# A nanobody against ribosomal protein uL18

The target is bacterial large ribosomal subunit protein uL18: MRSVKLKKEQYLRRRKRSKKPFPVSGEYRLCVYKSAKHIEAQIIDDFNQTTLVAASSKEKAFSKEKINKSELASLVGKSLSERAKAKKVKKVYFDRNGFRYHGRIKSFAEASRKGGLEF

The starting binder is a nanobody of 118 residues: QVQLQESGGGLVQAGGSLRLSCAASGTDISRYIMGWYRQAPGKERELVAGIRRSGGARYADSVKSRFTISRDNAKNTVYLQMNSLKPEDTAVYYCAAIRRPYGSLTYWGQGTQVTVSS

Modelled complex:
Amino acid sequence: MRSVKLKKEQYLRRRKRSKKPFPVSGEYRLCVYKSAKHIEAQIIDDFNQTTLVAASSKEKAFSKEKINKSELASLVGKSLSERAKAKKVKKVYFDRNGFRYHGRIKSFAEASRKGGLEF
Amino acid sequence: QVQLQESGGGLVQAGGSLRLSCAASGTDISRYIMGWYRQAPGKERELVAGIRRSGGARYADSVKSRFTISRDNAKNTVYLQMNSLKPEDTAVYYCAAIRRPYGSLTYWGQGTQVTVSS
């Protein structure tokens, strides 16, 4: 009873916030995808329907690493940001693809920001 | 069932203006990134202007300051105001609606001819 009312109030607050339009900074979309074993990311030009930059934990360079999944996500984020810098891509907007901002997604995002991406 | 219908094209002298309209049906354009693209004979289709759901706009360098994209979600319509037209702007202009559930989904209009004479 009490927890049901609190849950409803929290849901209504989240719904109200999600309905407000946000200005989107950056020209390109940084999209992340994760599975049980892997994390992958792309920087996409949605208007030209092209991928400018990509990085994936499935790449051979990462297959020999003996590190946990969060550290692997950080390495993917670092690699993505280095490739983005080479293409002169700096401002993006982060599409979490429905994933919450914590754990591997957070590790990836923080490493990407440290590498120079702005989002 | 999504349909996009362009209008407002035609013949205009260099330096003139045209306003293109793209009326959508079968969907609510507020859910879409909208764009204007053009294709001249023998060339690939290129982005002219795009407008995000939030209203932020992007322009090709060749049309910056001359063209303005806008959206009117209440009328389910997107516009392209084209000023200071040049012969090199001659093309078929297409409206597109882009939705990104996974791997971009794009709907295209049939196109409207814009011809700029010198």
């Amino acid at each position: 009873m009490r927890s049901v009312k609190l849950k409803k109030e929290q849901y209504l607050r989240r719904r109200k916030r999600s309905k407000k339009p946000f200005p989107v900074s950056g020209e390109y979309r940084l999209c992340v995808y994760k599975s049980a074993k892997h994390i992958e990311a792309q920087i996409i030009d949605d208007f030209n329907q092209t991928t400018l930059v990509a990085a994936s934990s499935k790449e051979k360079a990462f297959s020999k690493e003996k590190i946990n999944k969060s550290e692997l996500a950080s390495l993917v984020g670092k690699s993505l940001s280095e490739r983005a810098k080479a293409k002169k891509v700096k401002k993006v907007y982060f599409d979490r693809n429905g994933f919450r901002y914590h754990g591997r997604i957070k590790s990836f995002a923080e490493a990407s920001r440290k590498g120079g991406l702005e989002f | 069932q999504v349909q996009l219908q362009e209008s407002g094209g035609g013949l205009v002298q260099a330096g003139g203006s045209l306003r293109l309209s793209c009326a959508a049906s079968g969907t609510d354009i507020s859910r879409y990134i909208m764009g204007w693209y053009r294709q001249a004979p023998g060339k690939e289709r290129e982005l002219v202007a795009g407008i995000r759901r939030s209203g932020g706009a992007r322009y090709a360098d060749s049309v910056k300051s001359r063209f303005t994209i806008s959206r009117d979600n209440a009328k389910n319509t997107v516009y392209l105001q084209m000023n200071s037209l040049k012969p090199e702007d001659t093309a078929v202009y297409y409206c597109a609606a882009i939705r990104r559930p996974y791997g971009s989904l794009t709907y295209w209009g049939q196109g409207t001819q814009v011809t700029v004479s010198s």

The site combines target strands, which carry Arg29, Asp45, Tyr93 and Asp95, with loops carrying Phe22, Ser25 to Glu27, Asp46, Phe47 and Gly98. Residues are numbered sequentially along each chain, without an antibody numbering scheme. All structures and binding outcomes here come from computation, and none from measurement.

## The loop at target Asp46 and Phe47

Is it true that Ile33→Leu with Leu105→Lys would leave binding unaffected? No, predicted binding rises. The starting nanobody has no reliable placement, whereas this candidate settles with Leu33, in CDR1, against target Asp46 and Phe47. Lys105, in CDR3, makes no lasting contact. Leucine's shape may suit the aromatic ring, but the two edits cannot be judged apart. Both are carried forward.

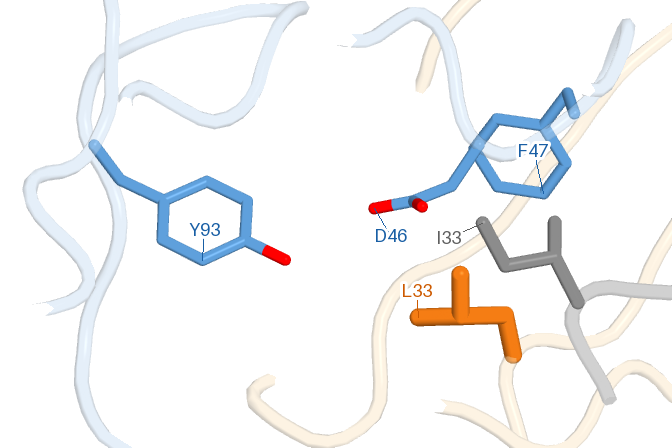
Ile33→Leu is shown near target Asp46, Phe47 and Tyr93, with the old side chain gray, the new one orange and target residues blue. In every panel, a dashed line is a polar contact in that particular model; the text follows the consensus of the predictions, so the two can differ.

## CDR2 and target Glu27

What do Arg52→Thr, Arg58→Ser and Tyr102→Arg do to affinity? They lower it in the prediction, and the pose becomes uncertain. Binder Arg52 had hydrogen-bonded to the backbone of target Gly26 and Glu27, and binder Arg58 had a salt bridge to target Asp45, while Tyr102 had no steady partner. Short, neutral side chains probably cannot replace those CDR2 links.

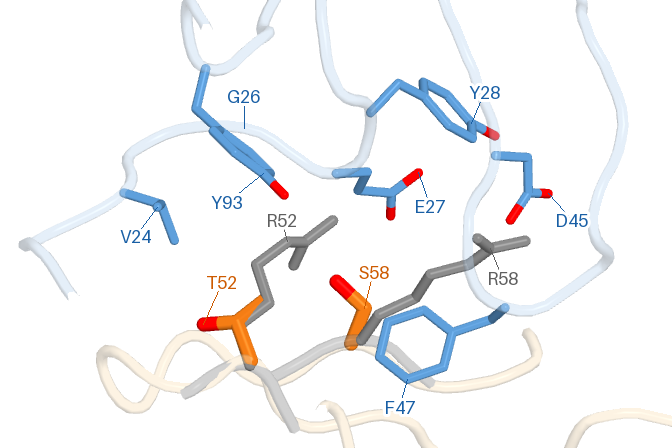
Arg58→Ser and Arg52→Thr are overlaid on the earlier pose near target Gly26, Glu27 and Asp45.

Should we expect Arg52→Leu, Arg53→Pro and Arg58→Lys to leave binding intact, or change it? They change predicted binding for the better, and all are kept. The pose shifts, and binder Lys58 forms salt bridges with both target Glu27 and Asp45 while resting on Phe47. Leu52 lies against target Glu27, and binder Arg100 trades a salt bridge to target Asp95 for a hydrogen bond to Gly26, also escaping a close like-charge encounter with Arg29. These gains may outweigh the hydrogen bonds lost at positions 52 and 53.

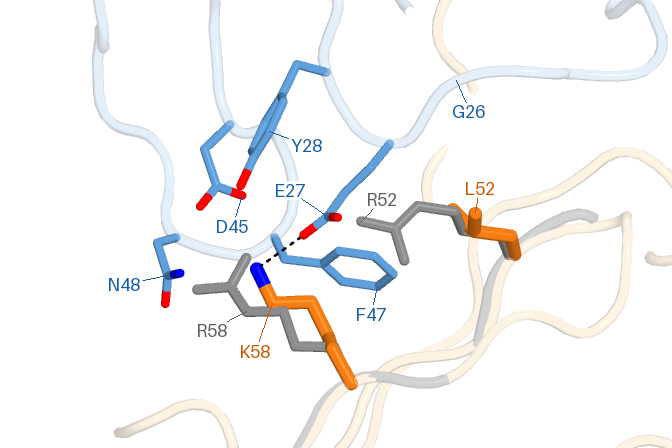
Arg58→Lys and Arg52→Leu appear near target Glu27, Asp45 and Phe47, with the old binder laid onto the new pose.

## The three CDRs across the site

True or false: with Leu33→Gln, Ser54→Leu and Tyr102→Phe, the nanobody binds less well than the best design so far? True, it is predicted to bind far less well, and has no convincing pose. Glutamine puts a polar group where leucine met target Phe47. Phenylalanine lacks the hydroxyl of binder Tyr102, which in the shifted pose hydrogen-bonds to target Ser18. Either could matter, as could added bulk where Ser54 grazed target Val24.

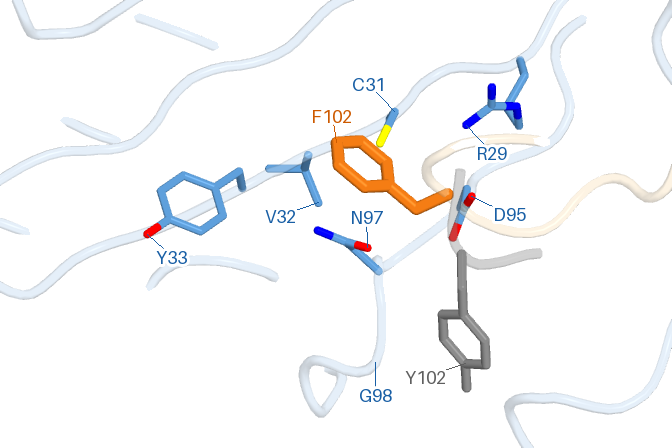
Tyr102→Phe is overlaid on the earlier pose near target Asp95, Asn97 and Gly98.

Does the candidate with Gly35→Met and Arg100→Val outperform the best design so far? No, it is predicted to underperform badly, with no settled placement. Valine cannot match the reach of Arg100, which extends from CDR3 along target Arg29, Asp46 and Tyr93 to the Gly26 backbone. Methionine may also crowd target Phe47, which Gly35 in CDR1 just brushed.

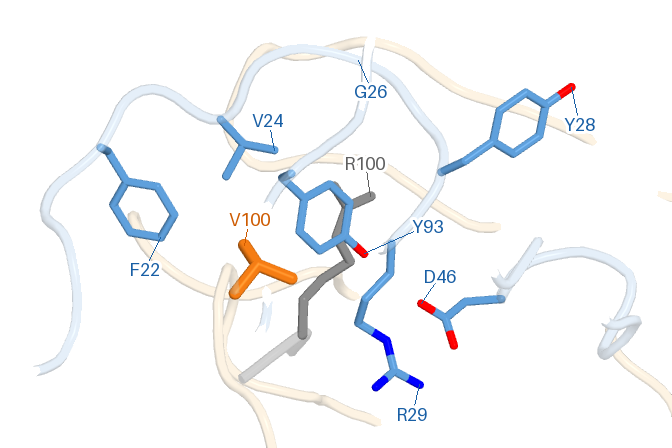
Arg100→Val is shown with target Gly26, Arg29, Asp46 and Tyr93.

Would the candidate with Leu52→Asn and Gly103→Ser bind the target better or worse than the best design so far? Much worse, by the prediction, and no dependable pose remains. Binder Leu52 had rested on target Glu27, and the backbone of Gly103 had hydrogen-bonded to target Asp95. Glycine permits backbone angles that other residues resist, so CDR3 may need it to make that bond.

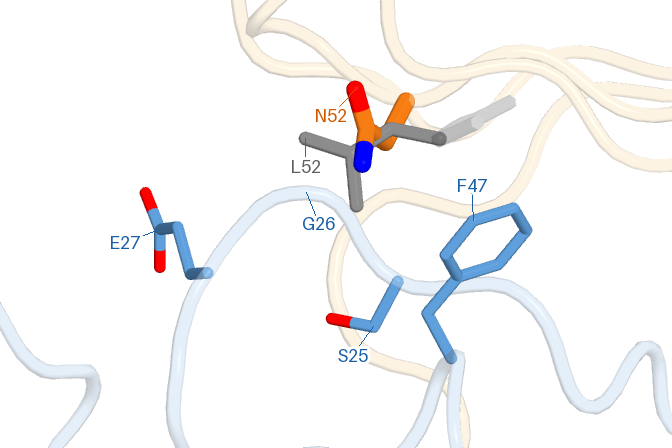
Leu52→Asn is shown with target Ser25, Gly26, Glu27 and Phe47.

Is it true that Arg31→Phe with Ile98→His would make no difference? No, computed binding drops. In CDR1, Phe31 keeps target Pro21 but loses Phe22. In CDR3, His98 only skims target Asp46 and Phe47, where isoleucine sat snugly. Hydrogen bonds from binder Gly103 and Ser104 also disappear, suggesting a less well seated loop.

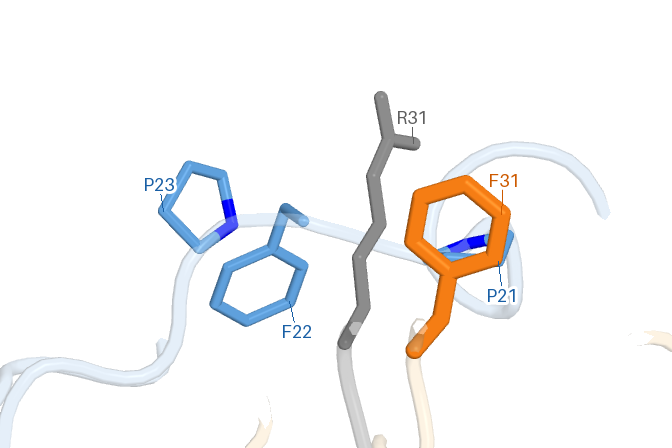
Arg31→Phe is shown beside target Pro21, Phe22 and Pro23.

What do Gly50→Asn, Arg99→Phe and Arg100→Leu do to affinity? They sharply lower the predicted affinity and leave the pose unresolved. Leucine cannot supply Arg100's side-chain hydrogen bond to target Gly26, and asparagine may not fit where CDR2's Gly50 approached target Phe47. Binder Arg99 had no stable contact to lose.

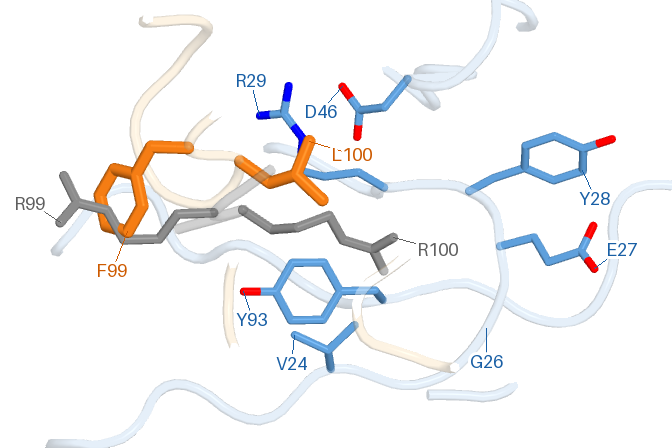
Arg100→Leu and Arg99→Phe are shown with target Gly26, Arg29, Asp46 and Tyr93.

## CDR3 along target Tyr93 to Gly98

Should we expect Ser54→Asp, Pro101→Tyr and Tyr102→Arg to preserve binding, or change it? They improve modelled binding, and all are carried forward. Asp54 now rests on target Ser25, and binder Arg100 gains a backbone hydrogen bond to target Tyr93. Yet Tyr101 touches that tyrosine less than proline did, and Arg102 keeps only target Gly98 among its predecessor's partners. The contacts alone do not explain the gain.

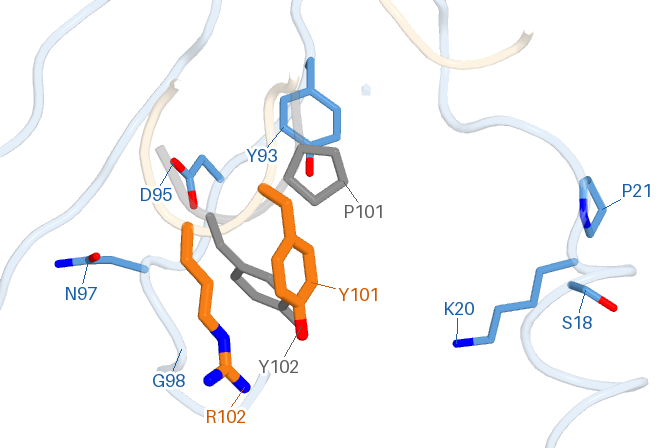
Tyr102→Arg and Pro101→Tyr are shown with target Ser18, Tyr93, Asp95 and Gly98.

True or false: Ile98→Asp, Arg100→Leu and Arg102→Lys weaken binding? True, and greatly so in the prediction, which yields no trustworthy pose. Aspartate brings negative charge to where isoleucine met target Asp46 and Phe47, a likely mismatch with both. Binder Arg100's reach is gone again, and lysine may fit target Gly98 differently.

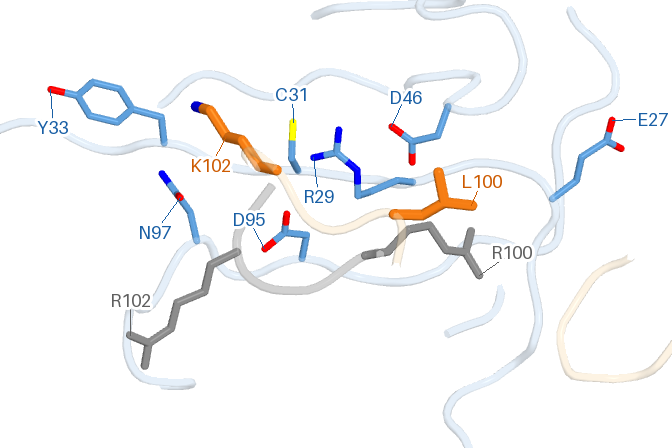
Arg100→Leu and Arg102→Lys are overlaid on the earlier pose near target Arg29, Asp46 and Asp95.

Does the candidate with Asp54→Leu, Gly103→Asn and Ser104→Lys outperform the best design so far? No, its predicted binding is weaker. Leu54 still meets target Ser25, but position 103 loses its hydrogen bond to target Asp95. Lys104 merely leans on target Asp46, to which serine had hydrogen-bonded. Neighbouring opposite charges do not guarantee a salt bridge.

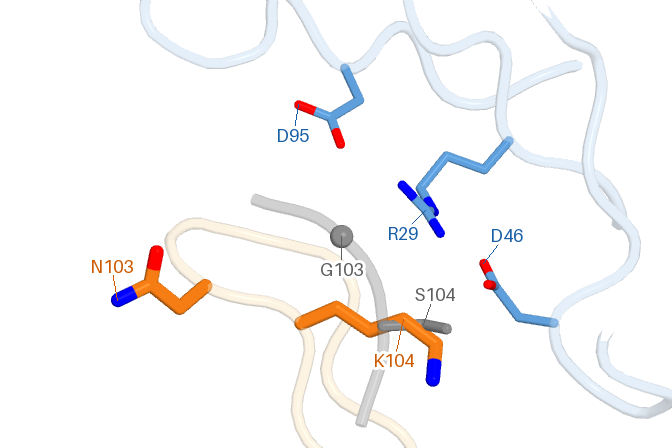
Ser104→Lys and Gly103→Asn are shown with target Arg29, Asp46 and Asp95.

Would a candidate with Arg102→Tyr and Ser104→Leu bind better or worse than the best design so far? Worse, as modelled. The restored tyrosine finds target Lys16, Lys20, Pro21 and the Lys19 backbone. However, Leu104 loses serine's hydrogen bond to target Asp46, and binder Gly103 lets go of target Asp95. The new contacts apparently do not repay those losses.

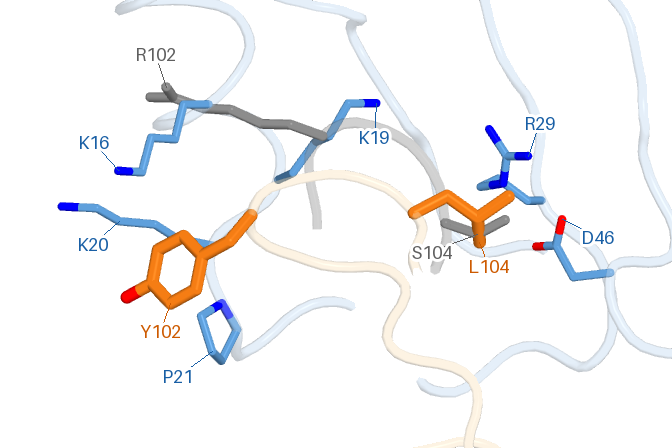
Arg102→Tyr and Ser104→Leu appear near target Lys16, Lys19, Lys20 and Asp46, with the old binder laid onto the new pose.

Is it true that Ile98→Val with Arg102→Gly would leave binding as it is? No, predicted binding falls steeply. The smaller valine keeps target Asp46 but no longer reaches Phe47, and Gly102 holds nothing steadily. Binder Arg31 and Gly103 lose their partners too, so trimming these side chains seems to loosen the wider interface.

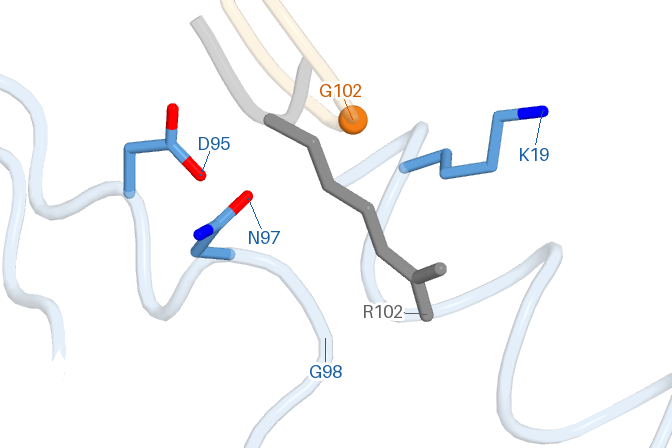
Arg102→Gly is shown with target Lys19, Asp95, Asn97 and Gly98.

## The target's acidic residues and the rim of the site

What do Lys58→Asp and Ile98→Val do to affinity? They are expected to lower it greatly, and the nanobody can no longer be placed with confidence. An acid replaces the lysine that bridged target Glu27 and Asp45, probably turning attraction into repulsion. Still, Val98 also appears in the previous candidate and may share the blame.

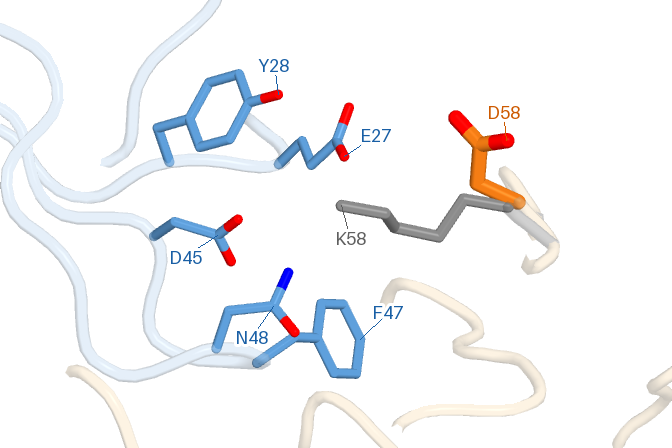
Lys58→Asp is overlaid on the earlier pose near target Glu27, Asp45 and Phe47.

Should we expect Arg31→His, Arg100→Tyr and Gly103→Tyr to leave binding intact, or change it? They change computed binding much for the worse. His31 moves from target Phe22 to Pro21. Tyr100 still lies against target Asp46 and Tyr93 but makes neither of arginine's hydrogen bonds, and Tyr103 loses target Asp95. Aromatic bulk seems a poor substitute for these polar links.

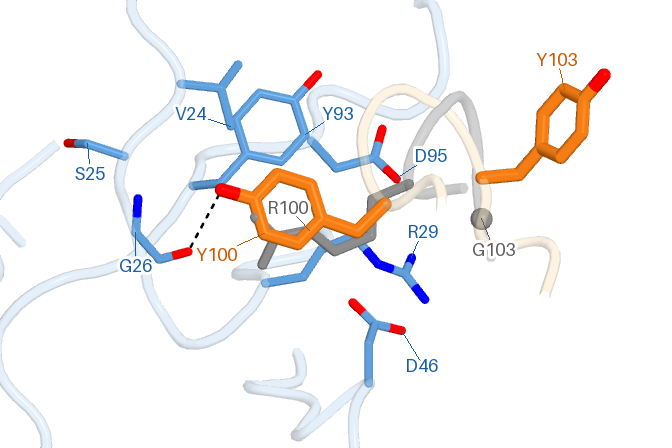
Arg100→Tyr and Gly103→Tyr are shown with target Gly26, Asp46, Tyr93 and Asp95.

True or false: with Arg31→Asp, Pro53→Leu and Asp54→Thr, the nanobody no longer binds as well? True, it is predicted to bind less well. Leu53 picks up target Pro23 and Thr54 keeps target Ser25, but Asp31 loses target Phe22. Arginine's long side chain plausibly suits that ring better than a short acid does.

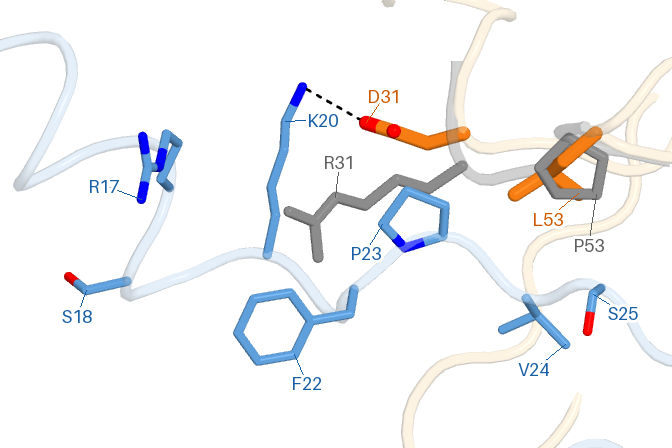
Arg31→Asp and Pro53→Leu are shown with target Phe22, Pro23 and Ser25.

Does the candidate with Leu52→Val, Pro53→Thr and Arg102→Leu outperform the best design so far? No, it falls far short in predicted binding. CDR2 keeps its contacts, and its Asp54 even adds a hydrogen bond to target Ser25. The likelier trouble lies in CDR3, where Leu102 leaves target Gly98 and binder Gly103 parts from target Asp95.

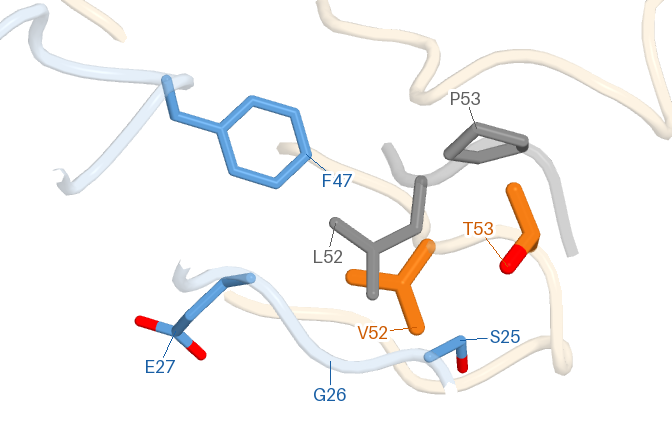
Leu52→Val and Pro53→Thr are shown with target Ser25, Glu27 and Phe47.

Would the candidate carrying Tyr101→Asn and Gly103→Leu bind the target better or worse than the best design so far? Far worse, according to the prediction. Position 101 swaps a faint touch on target Tyr93 for one on Asp95, while Leu103 loses glycine's backbone hydrogen bond. A new bond from binder Ser104 to target Arg29 apparently cannot compensate.

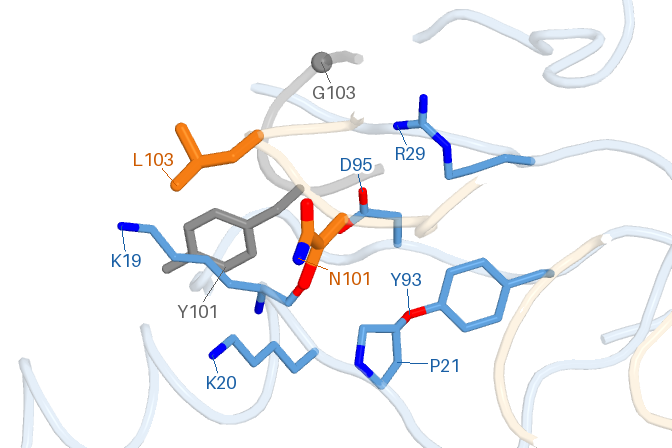
Tyr101→Asn and Gly103→Leu are shown with target Arg29, Tyr93 and Asp95.

## The whole interface

The best design overall carries Ile33→Leu, Arg52→Leu, Arg53→Pro, Ser54→Asp, Arg58→Lys, Pro101→Tyr, Tyr102→Arg and Leu105→Lys. It has a confidently modelled interface and is predicted to bind far better than the starting nanobody.

Its sequence is: QVQLQESGGGLVQAGGSLRLSCAASGTDISRYLMGWYRQAPGKERELVAGILPDGGAKYADSVKSRFTISRDNAKNTVYLQMNSLKPEDTAVYYCAAIRRYRGSKTYWGQGTQVTVSS

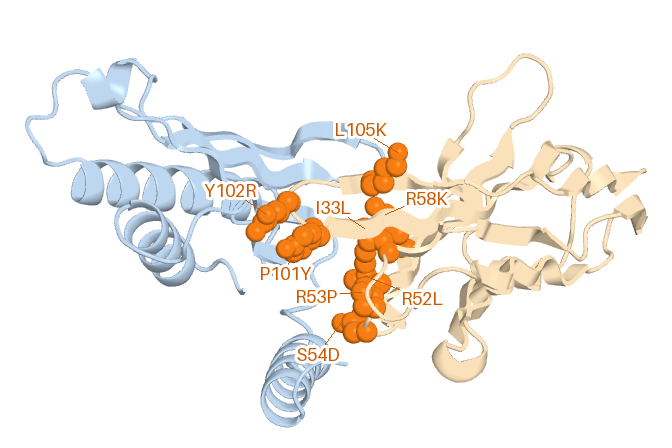
The final complex shows the target in pale blue and the binder in pale orange, with side chains that differ from the start as orange spheres.

What, then, does this target want? Because the edits come in groups, each preference is an inference. The predictions favor nonpolar side chains around target Phe47, supplied by binder Leu33, Leu52, Ile98 and framework Leu47, while framework Tyr37 hydrogen-bonds to that phenylalanine's backbone. They also favor a positive residue, here Lys58, between target Glu27 and Asp45. At the rim, binder Arg31 covers target Phe22, and several kinds of side chain at position 54 can reach target Ser25.

In CDR3, the predictions favor the long Arg100 for target Gly26 and Tyr93, Arg102 against target Gly98, Gly103 for the backbone bond to target Asp95, and the small, polar Ser104 for target Asp46. They argue against acids at binder positions 31, 58 and 98, polar replacements around target Phe47, and any side chain at binder position 103. Every candidate that replaces Arg100 or loses Gly103's hydrogen bond is predicted to bind worse, even when it gains contacts elsewhere.